The target is a conserved protein from Sulfolobus acidocaldarius.

Target sequence: MTTIKADTLKKLMDAKKLLSDGIIEEGDKIIKELAKSSPRDEYNWFICNIVDTISCDTLFVVLEDIGSNFDLSKCQNLRTIINCGIKLNINSKYFDMALDYLTAQGKKEQLEDISKNLFKLNEQPKPEIVIKIANALKKIGSTREANDLMNEACKRGIKDACASVVVGTTKWT

Starting binder: MIDYEKLYKILKKALKRMKKEGYTADETQAFILKTFLNLRDIFDEIGEYNEEKLLKLHERVQKVFIKLMAGELNEDSQ

This is the structural model for those sequences.
């Protein structure tokens, strides 16, 4: 049963307002308090449901702070985490986990959409982020889209994308 | 001034429609959560936010949800 208690809603409303007003430390404090006082399944459930309502900066701060207690495999909004990682050039374990879970769930259309919008979100992404997304596209069977992404990155000056073979870790065909 | 009784009726109808359309319990609770987070922001923006009244509305809506899941509320109820 995932019924939201009044006290939990109050704290989430307060935290969301503080975070949206730029009062990050106070908003984060409330989210951390909920994490300590809530069962893991309840906490994971409501974090998964607010992922698309908080800022990218706050999202990764919260994910990094709550660490091992957060289970991304049940979140419906994994693309939001990936898009935020692209936008902020954040190459964290939560970016990797979200990308891996989206790929494992067979969300081909969502992953292709992420790749099409990558350079709109960040004109100068880290090469590792581009390569990770291209690798995920290849794993899910979107090889043409992976190649298109790497070719565009190469045109934009990301030399690691210019049809180079990374021996021992990543290969392009 | 916010008409909380009208809001309750709108939300009750929305929950009944979601059940009829096959939404799961988790999907319906997610709708409730996101709705109330948004209502808080909307009411605050127009200078009408009242924590007590909003939380009471939420409690009423949660009671509707519980009755719908138990099969105690039908679609022709207002």
């Amino acid at each position: 049963m995932t019924t939201i208690k009044a006290d939990t809603l109050k704290k989430l409303m307060d935290a969301k307002k503080l975070l949206s007003d730029g009062i990050i430390e106070e908003g984060d404090k409330i989210i951390k308090e909920l994490a300590k006082s809530s069962p893991r399944d309840e906490y994971n459930w409501f974090i998964c449901n607010i992922v698309d309502t908080i800022s990218c900066d706050t999202l990764f701060v919260v994910l990094e702070d709550i660490g091992s207690n957060f289970d991304l495999s049940k979140c419906q909004n994994l693309r939001t985490i990936i898009n935020c990682g692209i936008k902020l050039n954040i190459n964290s374990k939560y970016f990797d986990m979200a990308l891996d879970y989206l790929t494992a769930q067979g969300k081909k259309e969502q992953l292709e959409d992420i790749s099409k919008n990558l350079f709109k979100l960040n004109e100068q992404p880290k090469p590792e982020i581009v390569i990770k997304i291209a690798n995920a596209l290849k794993k899910i069977g979107s090889t043409r889209e992976a190649n298109d992404l790497m070719n565009e990155a190469c045109k934009r000056g990301i030399k690691d994308a210019c049809a180079s073979v990374v021996v021992g870790t990543t290969k392009w065909t | 001034m916010i008409d909380y009784e009208k809001l309750y009726k709108i939300l009750k109808k929305a929950l009944k429609r979601m059940k009829k359309e096959g939404y799961t319990a988790d999907e319906t609770q997610a709708f409730i959560l996101k709705t109330f987070l948004n209502l808080r922001d909307i009411f605050d923006e127009i200078g009408e936010y009242n924590e007590e009244k909003l939380l009471k509305l939420h409690e009423r809506v949660q009671k509707v949800f519980i009755k719908l899941m138990a099969g105690e509320l039908n679609e022709d109820s207002q």

All structures and outcomes here come from computation, and none has been measured.

With the starting binder as the reference, what does H58->Y/Q62->E in its third helix do?

Prediction: Computed binding is essentially unchanged, and the reference stays. Y58 keeps the histidine's contacts with target I4 and L9, reaches A6 and hydrogen-bonds to the I4 backbone, while binder Q29 loses its own bond to that backbone. E62 only grazes target T3, which the glutamine rested against. Gains and losses may cancel.

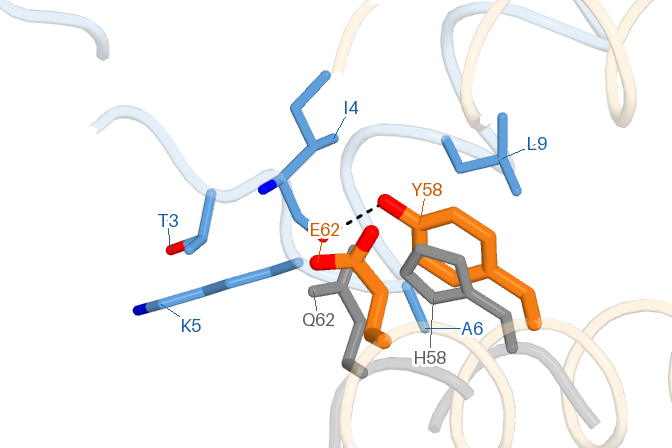
H58->Y/Q62->E beside target T3, I4, A6 and L9, with old side chains gray, new ones orange and target residues blue. Only one of the repeated predictions is pictured each time, with dashes for its possible hydrogen bonds; only those that persist from model to model count as bonds in the text.

How does E51->A/I66->V, also in helix 3, compare?

Prediction: It scores below the reference. Alanine still touches target K10 but cannot form the glutamate's salt bridge, and V66 gives up a faint contact with target M1. The lost bridge is the likelier cost, even though a negative charge near target D14 goes too.

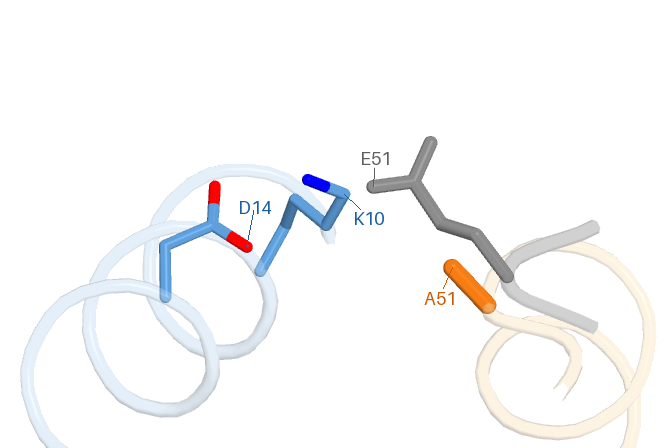
E51->A with target K10 and D14.

What follows from K34->N in helix 2 together with F65->W in helix 3?

Prediction: The calculation has no real preference, so the reference holds. N34 drops the salt bridge to target D52, and the bulkier W65 only brushes target M1 and T3. A new backbone hydrogen bond between binder D26 and target W45 may compensate.

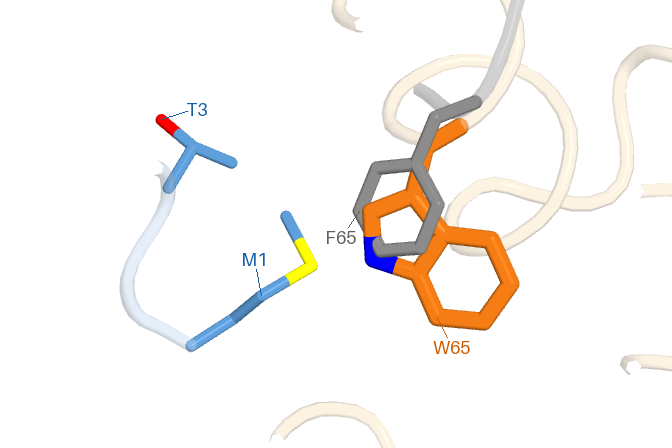
F65->W with target M1 and T3.

What is the effect of F36->S/E51->R?

Prediction: Computed binding goes down sharply, and no reliable complex emerges. In the reference, F36 in helix 2 lies against target L9, a hydrophobic contact that a small, polar serine would hardly replace. R51 would put a positive charge beside target K10, where glutamate paired with it. Either could be responsible.

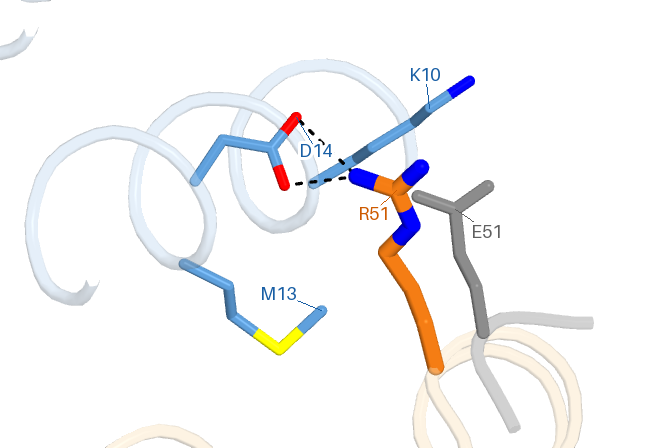
E51->R with target K10, M13 and D14.

How does N38->D/R40->S/Q62->I fare?

Prediction: The calculation disfavors it. Position 38 in helix 2 makes no lasting target contact either way. Nearby, S40 retains target M13 but no longer reaches K17, and I62 loosens the contact with target T3. Binder K34 also loses its bridge to target D52. These losses seem to outweigh removing the arginine's charge from beside target K17.

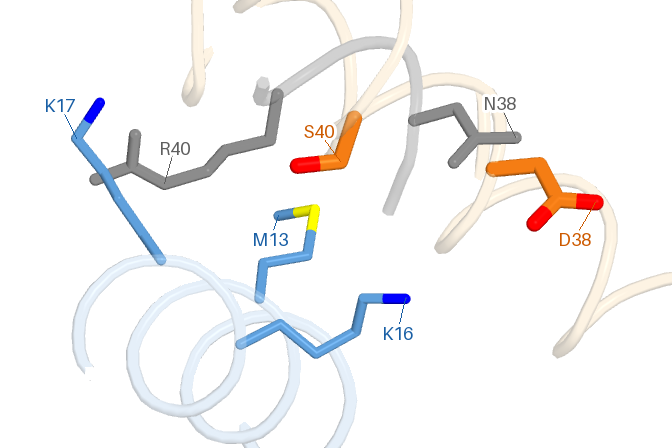
R40->S/N38->D with target M13, K16 and K17.

What happens with L33->A/L37->F/R40->M, all along helix 2?

Prediction: The effect is strongly negative, with no dependable binding arrangement. In the reference, L33 meets target I4 and I50, L37 meets target L12, M13 and K16, and R40 lies along target M13 and K17. Shrinking one leucine while enlarging the other could upset this largely hydrophobic fit, but the edits cannot be judged separately.

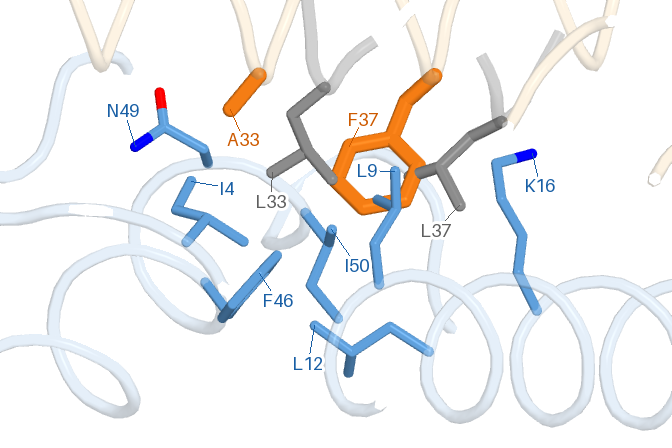
L37->F/L33->A with target I4, L9, L12, K16 and I50.

Where does M1->G/A30->E stand against the reference?

Prediction: It scores far above it and becomes the new reference. Binder position 1, in a loop, stays clear of the target. E30 in helix 2 trades alanine's contact with target N49 for a seemingly unfavorable place near the acidic D52. Meanwhile, binder L33 gains target L12, and binder Q29 settles against target I4 and moves its backbone hydrogen bond to T2. Better seating of the helix is possible, though the edited residues' own contacts do not explain the gain.

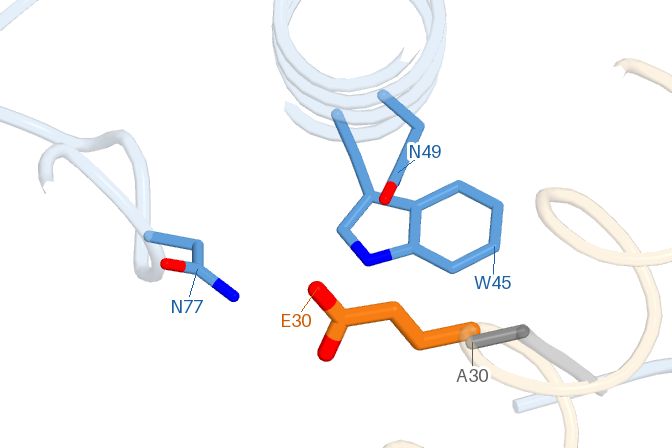
A30->E with target W45, N49 and N77.

On this background, what does L37->F/F65->Y do?

Prediction: Computed binding drops steeply. F37 keeps target L12, M13, K16 and I50 but loses T53 and a backbone hydrogen bond with K16. Y65 shifts from target T3 to M1 and bonds to the T2 backbone. Binder K34 loses target N49 and its bridge to D52, suggesting a wider disturbance that cannot be assigned to either edit.

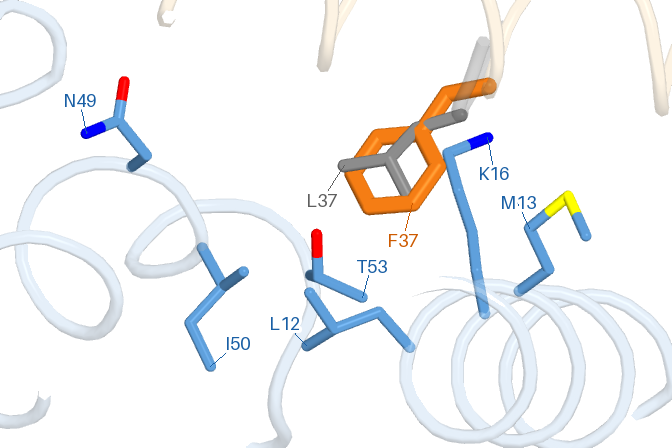
L37->F with target L12, M13, K16, I50 and T53.

What comes of K34->Y/H58->V?

Prediction: The pair is heavily disfavored, and the binder cannot be placed with confidence. In the reference, K34 lies along target N49, D52 and T53 and pairs with the D52 charge, which tyrosine cannot do. The short, branched valine may also fall short of target I4 and L9, which H58 covers.

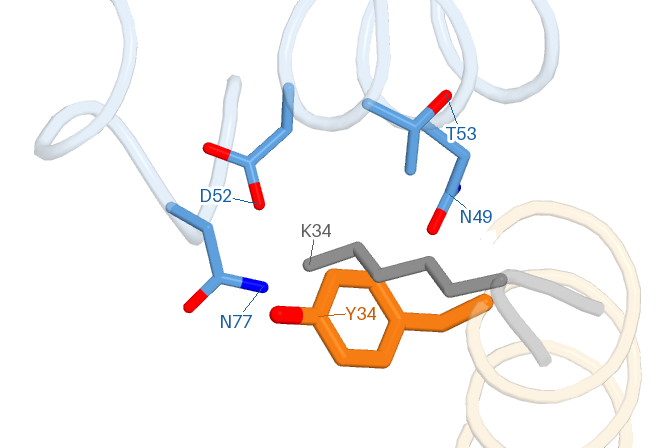
K34->Y with target N49, D52 and T53.

How do the chemically conservative edits F36->Y/E51->D compare?

Prediction: They score far below the reference and yield no trustworthy complex. Tyrosine adds a polar hydroxyl to the ring that meets target L9. Aspartate keeps the charge but is one carbon shorter, perhaps too short to pair well with target K10. Similar side chains need not be interchangeable.

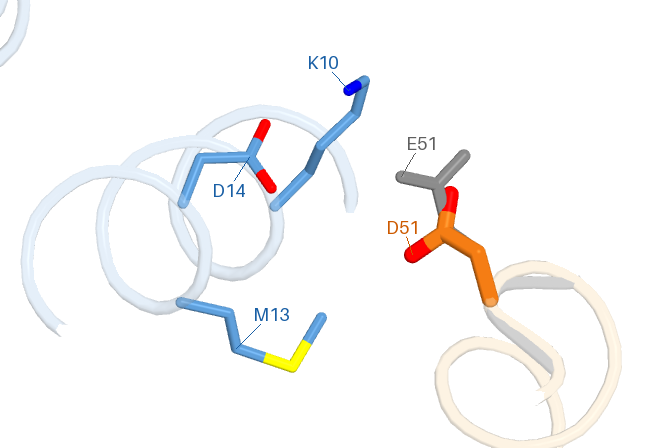
E51->D, laid onto the reference pose, with target K10, M13 and D14.

What is the result of adding positive charge with E30->K/Q62->K?

Prediction: The effect is large and negative. K30 touches target N49 and removes the like-charge pairing with D52, while K62 keeps target T3 and bonds to the I4 backbone. Both look helpful locally. However, binder Q29 loses target I4, and binder L37 loses target I50 and its backbone bond with K16, so helix 2 may sit less well.

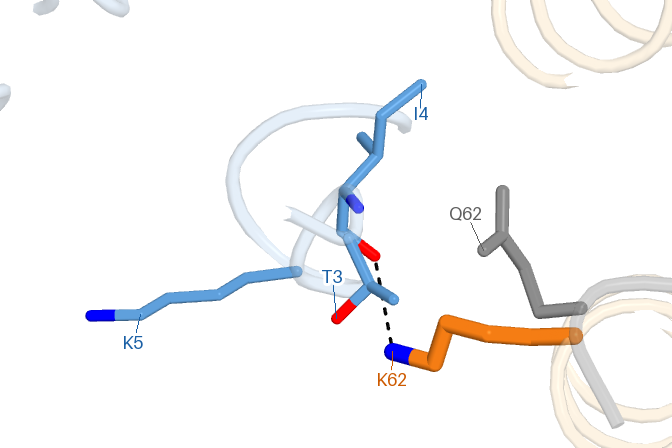
Q62->K with target T3, I4 and K5.

What about the aromatic pair Q29->Y/L55->F?

Prediction: Computed binding falls a long way, leaving the binder's position uncertain. In the reference, Q29 in helix 2 bonds to the target T2 backbone and fits against I4 and W45. L55 in helix 3 nestles against target L9, K10 and M13. Rigid rings may crowd these sites, and tyrosine lacks the glutamine's amide.

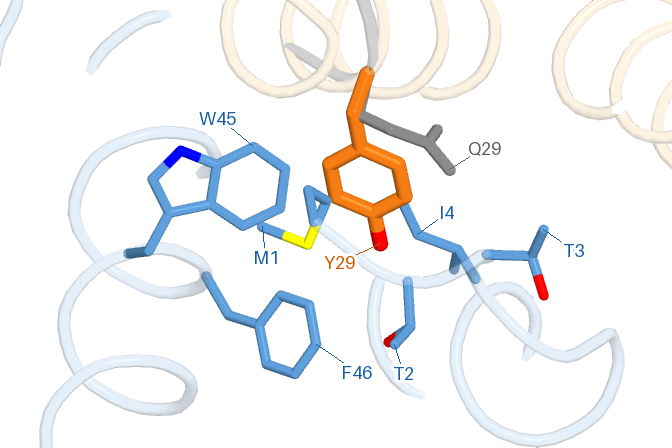
Q29->Y, laid onto the reference pose, with target T2, I4 and W45.

How does L37->F/K53->R/E59->D turn out?

Prediction: Computed binding goes up, and this design is now the reference. F37 spans target L12, M13, K16, I50 and T53, a largely nonpolar patch that can suit a ring. In helix 3, R53 makes no steady contact and D59 only skims target A6. Binder R40 gains a salt bridge to target D14, which may contribute. Since L37->F also appeared in two much poorer designs, its value appears to depend on the accompanying edits.

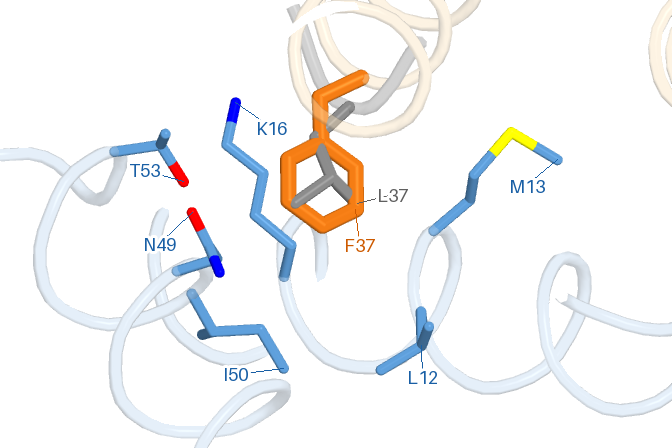
L37->F with target L12, M13, K16, I50 and T53.

From there, what does E30->Y/F65->L/A70->R do?

Prediction: The calculation strongly disfavors it. Y30 lies against target N49 and hydrogen-bonds to D52, L65 remains marginal at target M1, and R70 in helix 3 stays off the target. Binder K34 loses its close fit against target D52, and binder Q62 loses target T3. The tyrosine may intrude on the lysine, but the contacts hardly account for so large a drop.

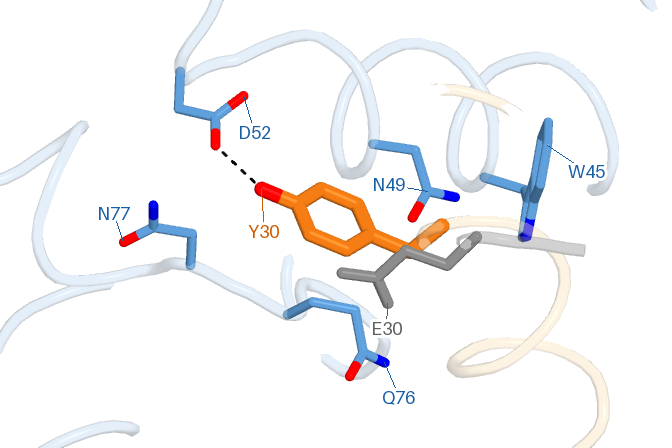
E30->Y with target W45, N49 and D52.

What is the outcome of F37->Y/D59->F?

Prediction: It lands far below the reference, without a credible bound structure. Tyrosine would bring a hydroxyl into the patch around target L12, M13 and I50, where burial without a hydrogen-bond partner is costly. F59 would add considerable bulk beside target A6. Both explanations are tentative.

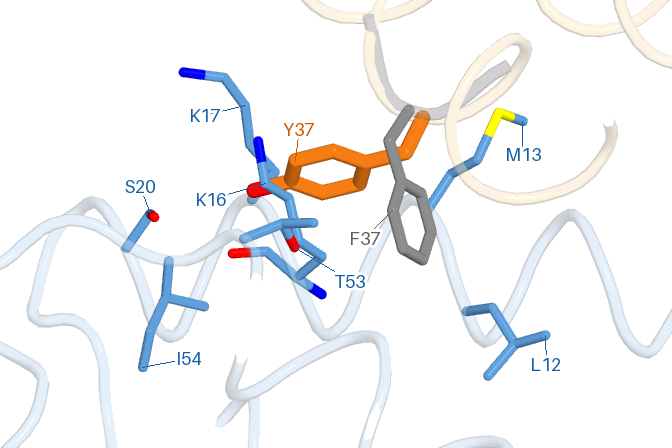
F37->Y, laid onto the reference pose, with target L12, M13, K16 and T53.

How does F36->W/R40->M/Q62->S score?

Prediction: Computed binding goes down. W36 is larger yet makes only glancing contact with target L9. M40 touches target M13 and K16 but forfeits the arginine's bridge to D14 and its bond to the M13 backbone. S62 keeps target T3 while losing I4 and the backbone bond there. Each edit gives something up, so the cost may be shared.

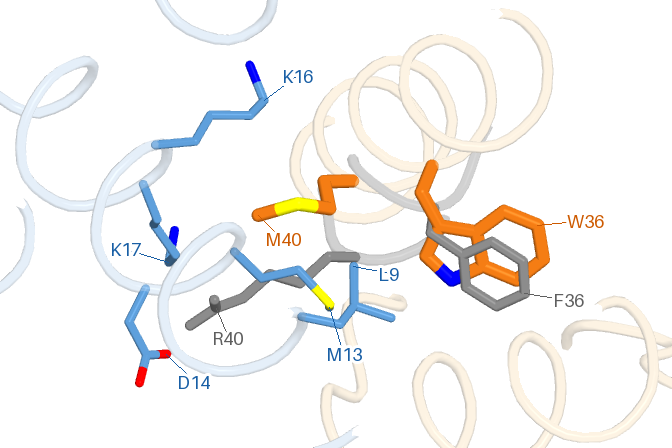
R40->M/F36->W with target L9, M13, D14, K16 and K17.

What does D26->N in helix 2 do alongside I66->H?

Prediction: The effect is markedly negative. Position 26 only grazes target W45 in either form. H66 adds a contact with target M1 and a hydrogen bond to T3, but binder Q62 loses its contact and backbone bond with target I4. That exchange may be a poor one, though it does not clearly explain the size of the loss.

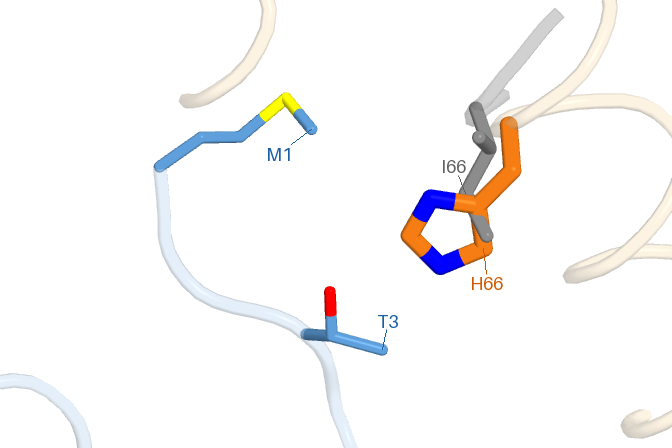
I66->H with target M1 and T3.

What results from K34->L/E51->W?

Prediction: Computed binding plunges, and no convincing complex forms. Hydrophobic side chains replace the partners of target D52 and K10, so neither salt bridge can survive. Design 3 tolerated losing K34 in the starting binder, which hints that the change at 51, or the combination, matters here.

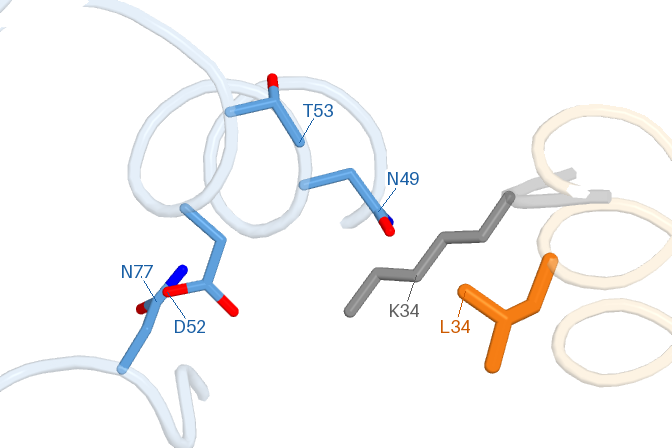
K34->L with target N49, D52 and T53.

The best design overall is design 13, which scores far above the start and has a confidently predicted interface. It carries M1->G/A30->E from design 7, plus L37->F/K53->R/E59->D.

Final binder: GIDYEKLYKILKKALKRMKKEGYTADETQEFILKTFFNLRDIFDEIGEYNEERLLKLHDRVQKVFIKLMAGELNEDSQ

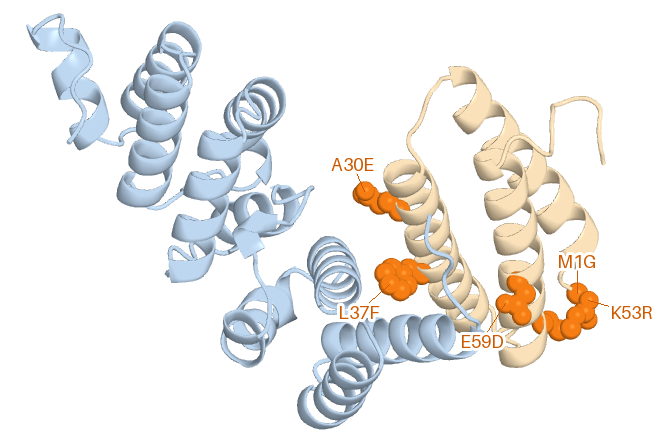
The final complex, with the target pale blue, the binder pale orange and side chains that differ from the start as orange spheres.

The predictions favor a hydrophobic center on binder helices 2 and 3, bordered by polar contacts. Because edits always came in groups, the preferences at single positions are inferences. In the center, binder L33 meets target L12, W45 and N49, binder F36 and L55 meet target L9, and leucine or phenylalanine at 37 covers target L12, M13 and I50. Binder H58 lies against target I4 and L9, and tyrosine also seems tolerated there.

Around this center, the calculation favors glutamate at binder 51 for target K10, arginine at 40 for target M13 and D14 and, less strictly, lysine at 34 for target D52. Binder D41 pairs with target K16 but was never varied. Glutamines at binder 29 and 62 bond to the backbone of the target's N-terminal loop, with binder I66 against target T3. Glutamate at binder 30 belongs to the best designs despite its acidic neighbor, target D52.

The predictions argue against replacing binder E51, F36 or R40, shrinking L33, putting tyrosine at 37, or adding rings at 29 and 55. They also discourage pursuing an extra hydrogen bond at binder 30, 65 or 66 at the expense of existing contacts.